# Fitting a minibinder to a UrcA family protein

How does a binder cover a surface that is partly greasy and partly polar? This site on a UrcA family protein from Methylobacterium is mostly helical, with leucine, valine and phenylalanine lying among threonines and acidic residues. Hiding hydrocarbon from water is generally favorable, but a polar group that loses its water needs a new partner.

Target sequence: MRCALAYAVAGSALAVISARADEQLPTINGTAYCTTTAELVDDEAFGRQCLDSEAKAEGHVRALWAETPDSVRTACVRELMLVTPSYQTLSTCMSTMVGDMWMSGELKVVPR

Starting minibinder, 68 residues: SEEARKAAIEKLESLLSRPVETKEDAKKTIYEIADLLAEVEATGDDLLYQRLYRDEIYYIAKQIKKFL

This is the structural model for those sequences.
């Protein structure tokens, strides 16, 4: 039987590595994000509020990352890369997907 | 109320669908979205606020990438 097909890893190592790389929290420059936001709207007060929100979102992400399901981490990192990265985007993605899993019964334990 | 909740969602969808050709268009739309969120926050409807906040964050991130 070929249940060892996953071990033909020499030819498929990149795919296997991608499936296992979902545990890492990406490095996000939230200050650059908020500086750019302030430039977009030409408003330094908006940028300062962005920094406060970014700091709160970073704390939320860091506190919950290890307990967040691998599927959510992978999907949310992918979505984060489709836009200008921020902790606010990542935090919102994580909260939405974990909430959906709670409502579907796929997740039994409330993430901290 | 349910009518206010529906109106807020529809208003946000309208703002998100607005044609945006210039950085100034994006700025104007971002301020209108922020005003809507402030109105919703003042009502205390936390679930609605979270829903609209998510859309605001994604919208801003897209406009930064588009214009900057």
């Amino acid at each position: 039987m070929r249940c060892a097909l996953a071990y033909a890893v020499a030819g498929s190592a990149l795919a296997v590595i991608s499936a296992r790389a979902d545990e890492q929290l990406p490095t996000i420059n939230g200050t650059a994000y908020c500086t750019t936001t302030a430039e977009l709207v030409d408003d330094e007060a908006f940028g300062r509020q962005c920094l406060d929100s970014e700091a709160k979102a970073e704390g939320h992400v860091r506190a919950l990352w290890a307990e967040t399901p691998d599927s959510v981490r992978t999907a949310c990192v992918r979505e984060l890369m489709l836009v200008t990265p921020s902790y606010q985007t990542l935090s919102t993605c994580m909260s939405t997907m974990v909430g959906d899993m709670w409502m579907s019964g796929e997740l039994k334990v409330v993430p901290r | 109320s349910e009518e206010a909740r529906k109106a807020a969602i529809e208003k946000l969808e309208s703002l998100l669908s607005r044609p945006v050709e210039t950085k100034e268009d994006a700025k104007k739309t971002i301020y209108e979205i922020a005003d809507l969120l402030a109105e919703v926050e003042a009502t205390g409807d936390d679930l609605l606020y979270q829903r609209l906040y998510r859309d605001e964050i994604y919208y801003i991130a897209k406009q930064i990438k588009k214009f900057l």

The structures and effects below are computed, so each verdict comes from a model and none from an experiment. Every step mutates the template, meaning the best binder so far, and is compared with it.

## 1. Lys27Tyr and Arg54Tyr

Can tyrosines replace the basic side chains of Lys27 in the binder's helix 2 and Arg54 in its helix 3?

Result: The predicted effect is negative. In the template, Lys27 lies against target Val41 and hydrogen bonds to its backbone, while Arg54 rests on target Thr92 and Thr96. The variant cannot be placed reliably, so its contacts offer no explanation.

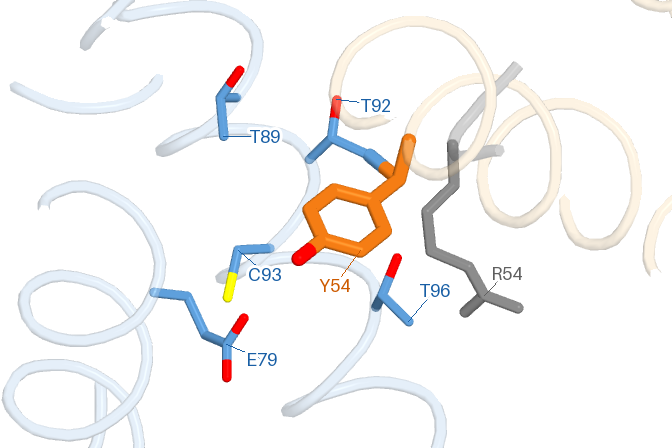
Arg54Tyr near target Glu79, Thr92 and Thr96, with the old side chain gray, the new one orange and target residues blue. Throughout, dashed lines are the polar contacts of just the one model drawn; a bond that most other predictions lack is treated as absent in the text.

## 2. Ile30Leu and Lys65His

What follows from Ile30Leu, which moves a branch point in helix 2, together with Lys65His late in helix 3?

Result: By the model, this variant is less likely to bind. Ile30 normally sits on a hydrophobic patch of target Leu40, Val41 and Phe46. Lys65 touches target Val83 and hydrogen bonds to the backbone of Leu82. No dependable arrangement emerges for the variant, and either mutation could be responsible.

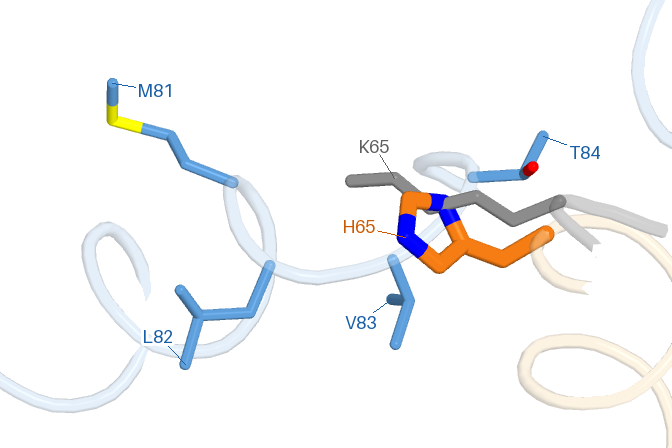
Lys65His beside target Leu82, Val83 and Thr84.

## 3. Lys23Arg and Tyr53Lys

How does the binder fare with Lys23Arg in helix 2 and Tyr53Lys in helix 3?

Result: Predicted affinity is much higher, and both mutations enter the template. Where Lys23 leans on target Leu40, Arg23 hydrogen bonds to the backbone of target Glu39 and Leu40. Lys53 keeps the tyrosine's hydrogen bond to target Gln88 and also reaches Thr92. Nearby, binder Gln50 gains contact with target Ser95, although binder Ile60 leaves target Phe46. Long, flexible donors may suit these polar spots, but the credit cannot be divided.

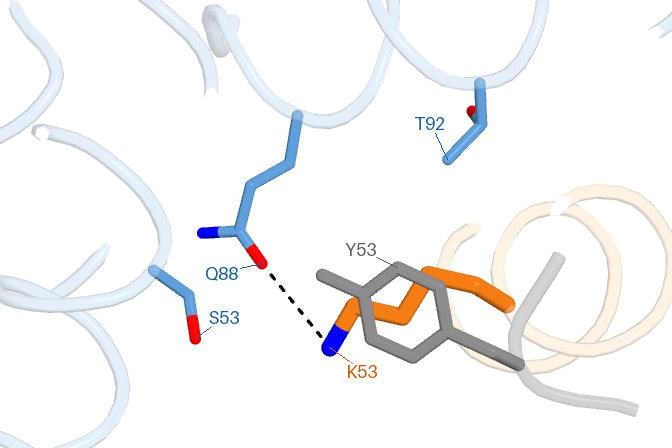
Tyr53Lys with target Ser53, Gln88 and Thr92.

## 4. Lys27Glu, Ile30Leu and Leu47Arg

What if the charge reversal Lys27Glu comes with Ile30Leu and, early in helix 3, Leu47Arg?

Result: The combination is predicted to be damaging. Glu27 still touches target Val41 but cannot donate a hydrogen bond to its backbone. Leu30 keeps target Val41 while losing Leu40 and Phe46, which suggests that isoleucine's shape fits the patch better. Arg47 gains a hydrogen bond to the backbone of target Gly99, apparently too little to compensate.

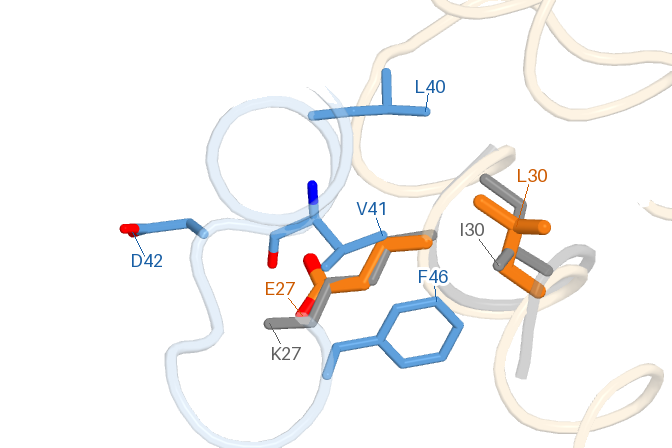
Ile30Leu and Lys27Glu near target Leu40, Val41 and Phe46.

## 5. Lys27Phe, Ile30Met and Leu68Tyr

How does the target receive Lys27Phe and Ile30Met in helix 2, plus Leu68Tyr at the binder's tail?

Result: Predicted affinity is far lower. The template residues together cover target Glu39, Leu40, Val41 and Phe46. The new rings might crowd this stretch, but the model finds no trustworthy placement against which to check that idea.

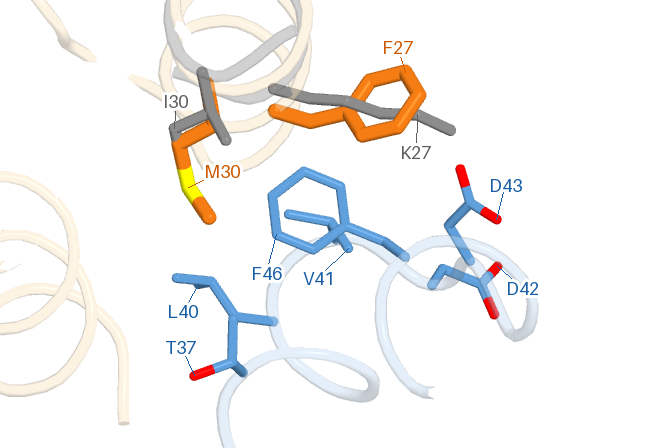
Ile30Met and Lys27Phe with target Leu40, Val41, Asp42 and Phe46.

## 6. Asp46Glu, Arg51Tyr and Lys53Thr

What happens when helix 3 takes Asp46Glu, Arg51Tyr and Lys53Thr together?

Result: The predicted effect is strongly negative. Arg51 lies on target Thr96 and forms a salt bridge with Asp100, and Lys53 bonds to target Gln88. Neither replacement holds a lasting contact, and position 46 has none before or after. The whole binder shifts, and its Arg23 loses the bond to target Leu40. Threonine may be too short to span the gap that tyrosine and lysine both cross from position 53.

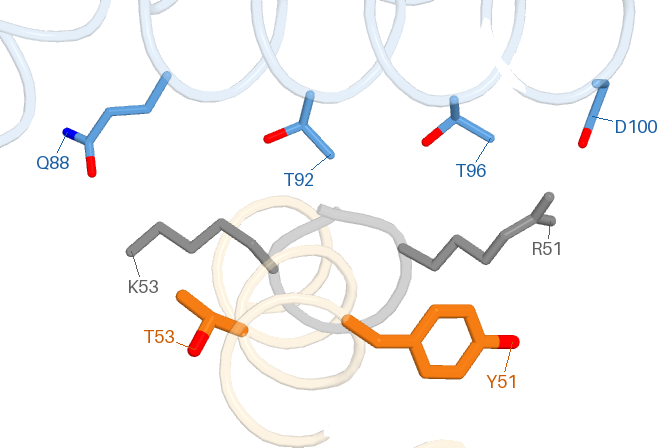
Lys53Thr and Arg51Tyr with target Gln88, Thr92, Thr96 and Asp100.

## 7. Arg51Ala, Tyr58Phe and Leu68Ala

What does trimming helix 3 and the tail with Arg51Ala, Tyr58Phe and Leu68Ala do?

Result: The model rates binding as less likely. Ala51 gives up the salt bridge to target Asp100. Phe58 lacks the hydroxyl that bonds to target Glu79 and settles on Thr89 instead. Ala68 only grazes target Thr36, whereas leucine covers Glu39 and Leu40. The cost may be spread among these losses.

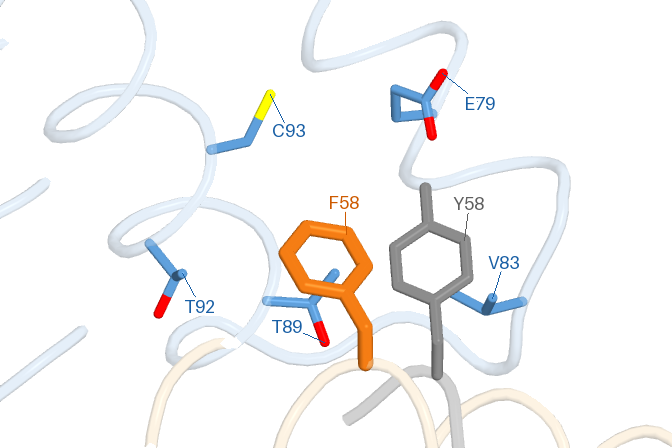
Tyr58Phe among target Glu79, Val83 and Thr89.

## 8. Lys27Met and Lys65Val

How does the binder respond when Lys27Met and Lys65Val exchange positive charges for nonpolar side chains?

Result: The pair is predicted to be advantageous and is carried forward. Met27 stays against target Val41 without the backbone bond. Lys65 only brushes target Leu82 in this template, and Val65 makes no stable contact. Elsewhere, binder Ala34 meets target Phe46, and binder Ile57 and Ile60 meet target Tyr33, while contacts with target Val83 and Leu40 thin out. The benefit may be indirect, since the mutated residues' own contacts do not explain it.

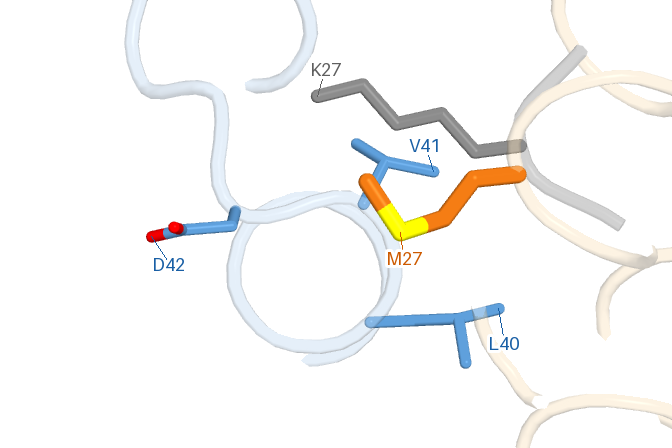
Lys27Met beside target Leu40, Val41 and Asp42.

## 9. Met27Lys, Glu56Phe and Ile64Lys

What if Met27Lys restores that lysine while helix 3 receives Glu56Phe and Ile64Lys?

Result: The predicted effect is positive, and this variant becomes the template. Ile64 simply rests on target Thr36 and Leu40. Lys64 lies along target Thr36 and Thr37, hydrogen bonding to both and to the backbone of Tyr33, so its amine plausibly satisfies oxygens that isoleucine cannot. Lys27 regains its bond to target Val41. Phe56 skims target Phe46, where Glu56 has no steady partner. The packing gained in step 8 disappears, and no mutation's share is isolated.

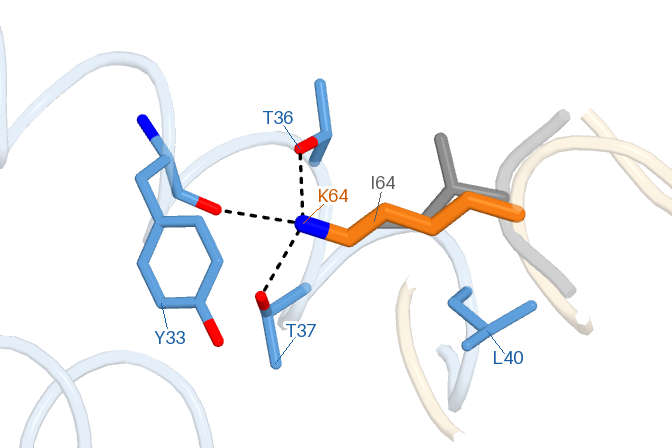
Ile64Lys with target Tyr33, Thr36, Thr37 and Leu40.

## 10. Ile30Leu and Lys64Ser

Can a small hydroxyl side chain, introduced by Lys64Ser, serve alongside Ile30Leu?

Result: Binding is much less likely, by the model. The variant has no reliable position on the target. Serine probably cannot reach as far as lysine toward target Tyr33, Thr36 and Thr37, but Leu30, which covers less of the hydrophobic patch in step 4, may also contribute.

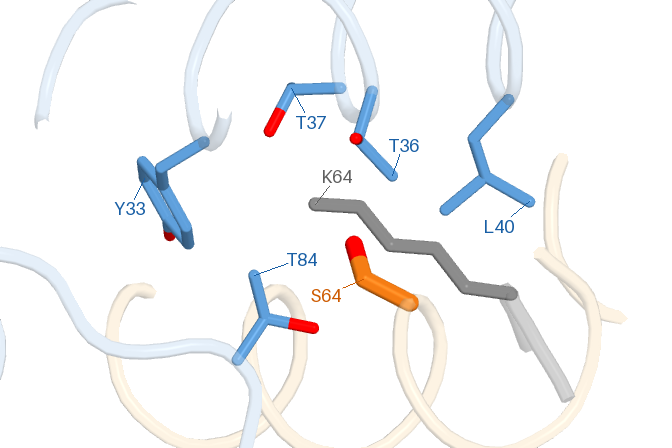
Lys64Ser near target Tyr33, Thr36 and Thr37.

## 11. Arg23Lys and Tyr58Leu

What comes of pairing Arg23Lys, which keeps a charge, with Tyr58Leu, which removes a ring?

Result: The mutations are predicted to be tolerated, and the template stays as it is. Lys23 retains the backbone bond to target Glu39 and touches Leu40 without bonding to it. Leu58 keeps target Val83 but loses Glu79. The missing hydrogen bonds seem dispensable here, which cautions against crediting arginine alone for step 3.

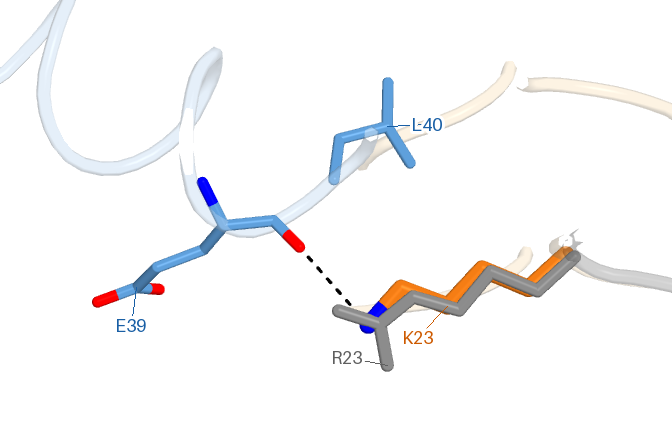
Arg23Lys beside target Glu39 and Leu40.

## 12. Arg51Tyr and Tyr58Leu

And if Tyr58Leu is paired with Arg51Tyr instead?

Result: Predicted affinity is about the same, so neither mutation is adopted. Tyr51 stays on target Thr96 and replaces the salt bridge to Asp100 with a hydrogen bond, while Leu58 again touches target Val83. A neutral donor apparently suffices at position 51. This points toward Lys53Thr as the trouble in step 6, though the templates differ.

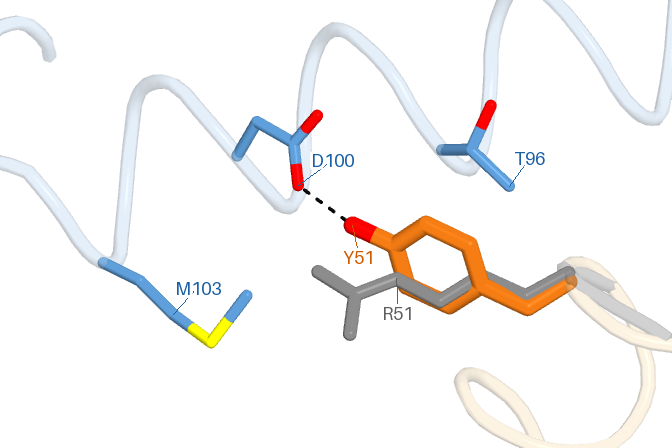
Arg51Tyr with target Thr96, Asp100 and Met103.

## 13. Arg23Met, Ile30Val and Tyr31Ser

How does helix 2 manage with the smaller side chains of Arg23Met, Ile30Val and Tyr31Ser?

Result: This set is predicted to be very damaging. Met23 touches target Leu40 but makes no backbone bonds, and Val30 keeps target Val41 and Phe46 while losing Leu40. Ser31 gives up both the tyrosine's hydrogen bond to target Asp43 and its contact with Phe46. Binder Lys27 also loses its backbone bond. New packing from helix 3 seems unable to offset this loosening of helix 2.

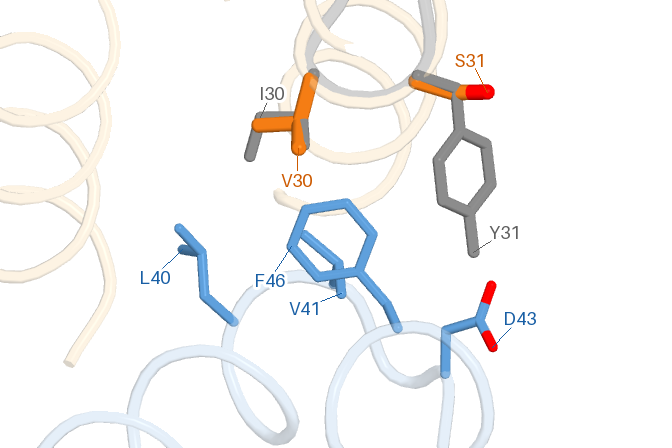
Ile30Val and Tyr31Ser with target Leu40, Val41, Asp43 and Phe46.

## 14. Gln50His and Lys64Ile

What happens in helix 3 when Gln50His accompanies Lys64Ile, a return to the starting residue?

Result: Predicted affinity drops sharply. His50 touches target Ser95 just as glutamine does. Ile64 rests on target Thr36 and Leu40 with none of lysine's hydrogen bonds, and binder Leu68 loses target Thr36. Position 64 is the likelier cause, in keeping with step 9.

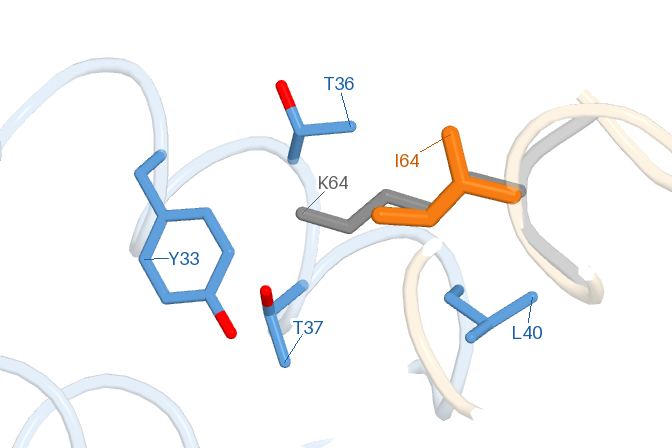
Lys64Ile near target Tyr33, Thr36, Thr37 and Leu40.

## 15. Phe56Tyr, Lys64Gln and Phe67Val

Can the neutral donor of Lys64Gln do the job, flanked in helix 3 by Phe56Tyr and Phe67Val?

Result: A large negative effect is predicted. Positions 56 and 67 remain marginal, just brushing target Phe46 and Leu40 respectively. Gln64 bonds to the backbone of target Tyr33 and to Thr37 and Thr84, though no longer to Thr36. Farther along the helix, binder Gln50 and Arg51 lose target Ser95, Thr96 and Asp100. Good local bonding may thus come at the expense of distant contacts.

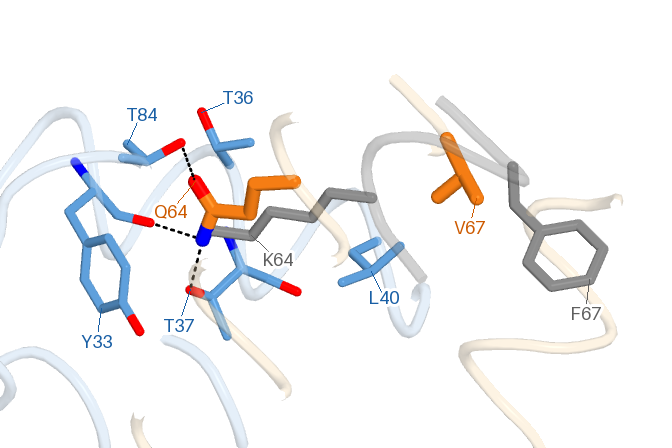
Lys64Gln and Phe67Val with target Tyr33, Thr36, Thr37, Leu40 and Thr84.

## 16. Tyr31Lys and Ala61Phe

What about adding charge to helix 2 with Tyr31Lys and bulk to helix 3 with Ala61Phe?

Result: The variant is less likely to bind, according to the model. Lys31 forms a salt bridge with target Asp43 but loses the ring's contact with Phe46. Phe61 presses on target Val83, which alanine hardly reaches. Binder Ala34 gains target Phe46, while binder Lys27 loses its backbone bond. The new charge pair may be worth less than the contacts surrendered.

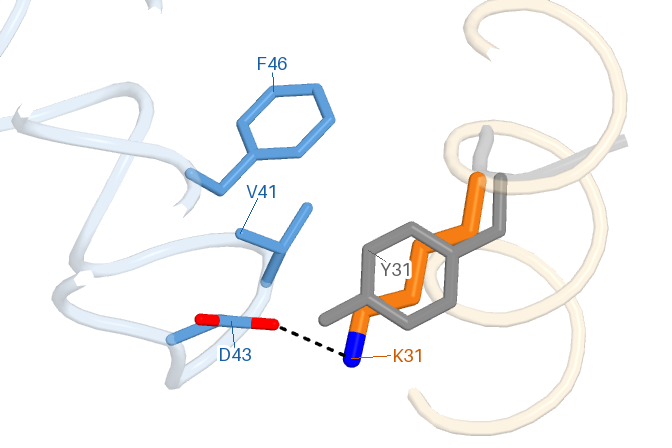
Tyr31Lys beside target Val41, Asp43 and Phe46.

## 17. Tyr31Met and Lys64Met

How do flexible, nonpolar side chains perform on both helices, through Tyr31Met and Lys64Met?

Result: Predicted affinity is much lower. Met31 keeps target Phe46 without bonding to Asp43. Met64 fits against target Tyr33, Thr36, Thr37 and Thr84 but forms no hydrogen bonds. Binder Arg51 and Lys53 also lose their polar links to target Asp100 and Gln88. Packing alone appears insufficient at one or both mutated positions.

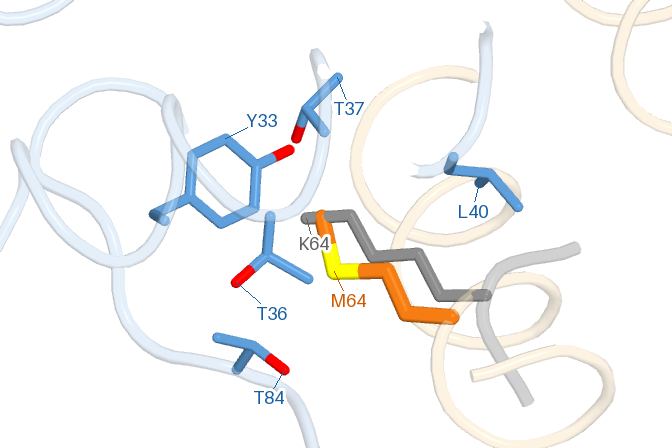
Lys64Met among target Tyr33, Thr36, Thr37 and Thr84.

## What this target wants from a binder

The best design is the template from step 9, with far higher predicted affinity than the start. It carries Lys23Arg, Tyr53Lys, Glu56Phe, Ile64Lys and Lys65Val.

Final sequence: SEEARKAAIEKLESLLSRPVETREDAKKTIYEIADLLAEVEATGDDLLYQRLKRDFIYYIAKQKVKFL

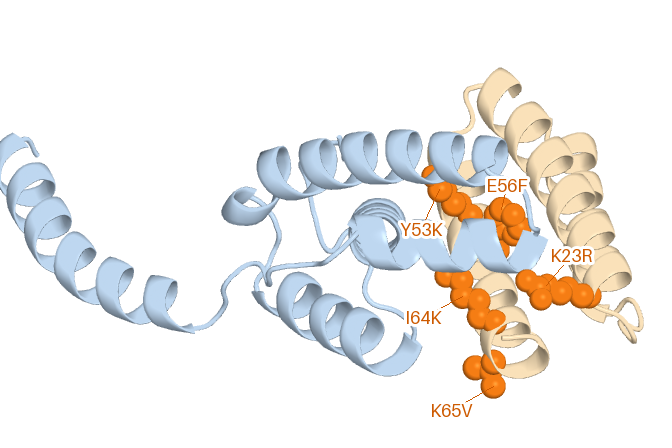
The final complex, with the target pale blue, the binder pale orange and side chains that differ from the start as orange spheres.

On helix 2, the predictions favor hydrophobic contact bordered by hydrogen bond donors. Ile30 covers target Leu40, Val41 and Phe46, and Tyr31 offers a ring to target Phe46 and a hydroxyl to Asp43. Arginine or lysine at position 23 reaches the target backbone. Lys27 does too, although methionine there also appears in a favorable variant.

On helix 3, they favor lysine at position 64, facing target Tyr33, Thr36 and Thr37, and a long donor such as lysine at 53 for target Gln88. Position 51 accepts arginine or tyrosine opposite target Asp100, and 58 accepts tyrosine or leucine against target Val83. In the final model, Arg54 adds a salt bridge to target Glu79, and Leu68 in the tail covers target Thr36, Glu39 and Leu40.

The predictions disfavor replacing Ile30, Tyr31 or especially Lys64, and probably shortening residue 53. Because every mutation comes with others, these are patterns across variants rather than isolated effects. Together they favor close packing on the target's greasy patch and side chains long enough to hydrogen bond with the oxygens around it.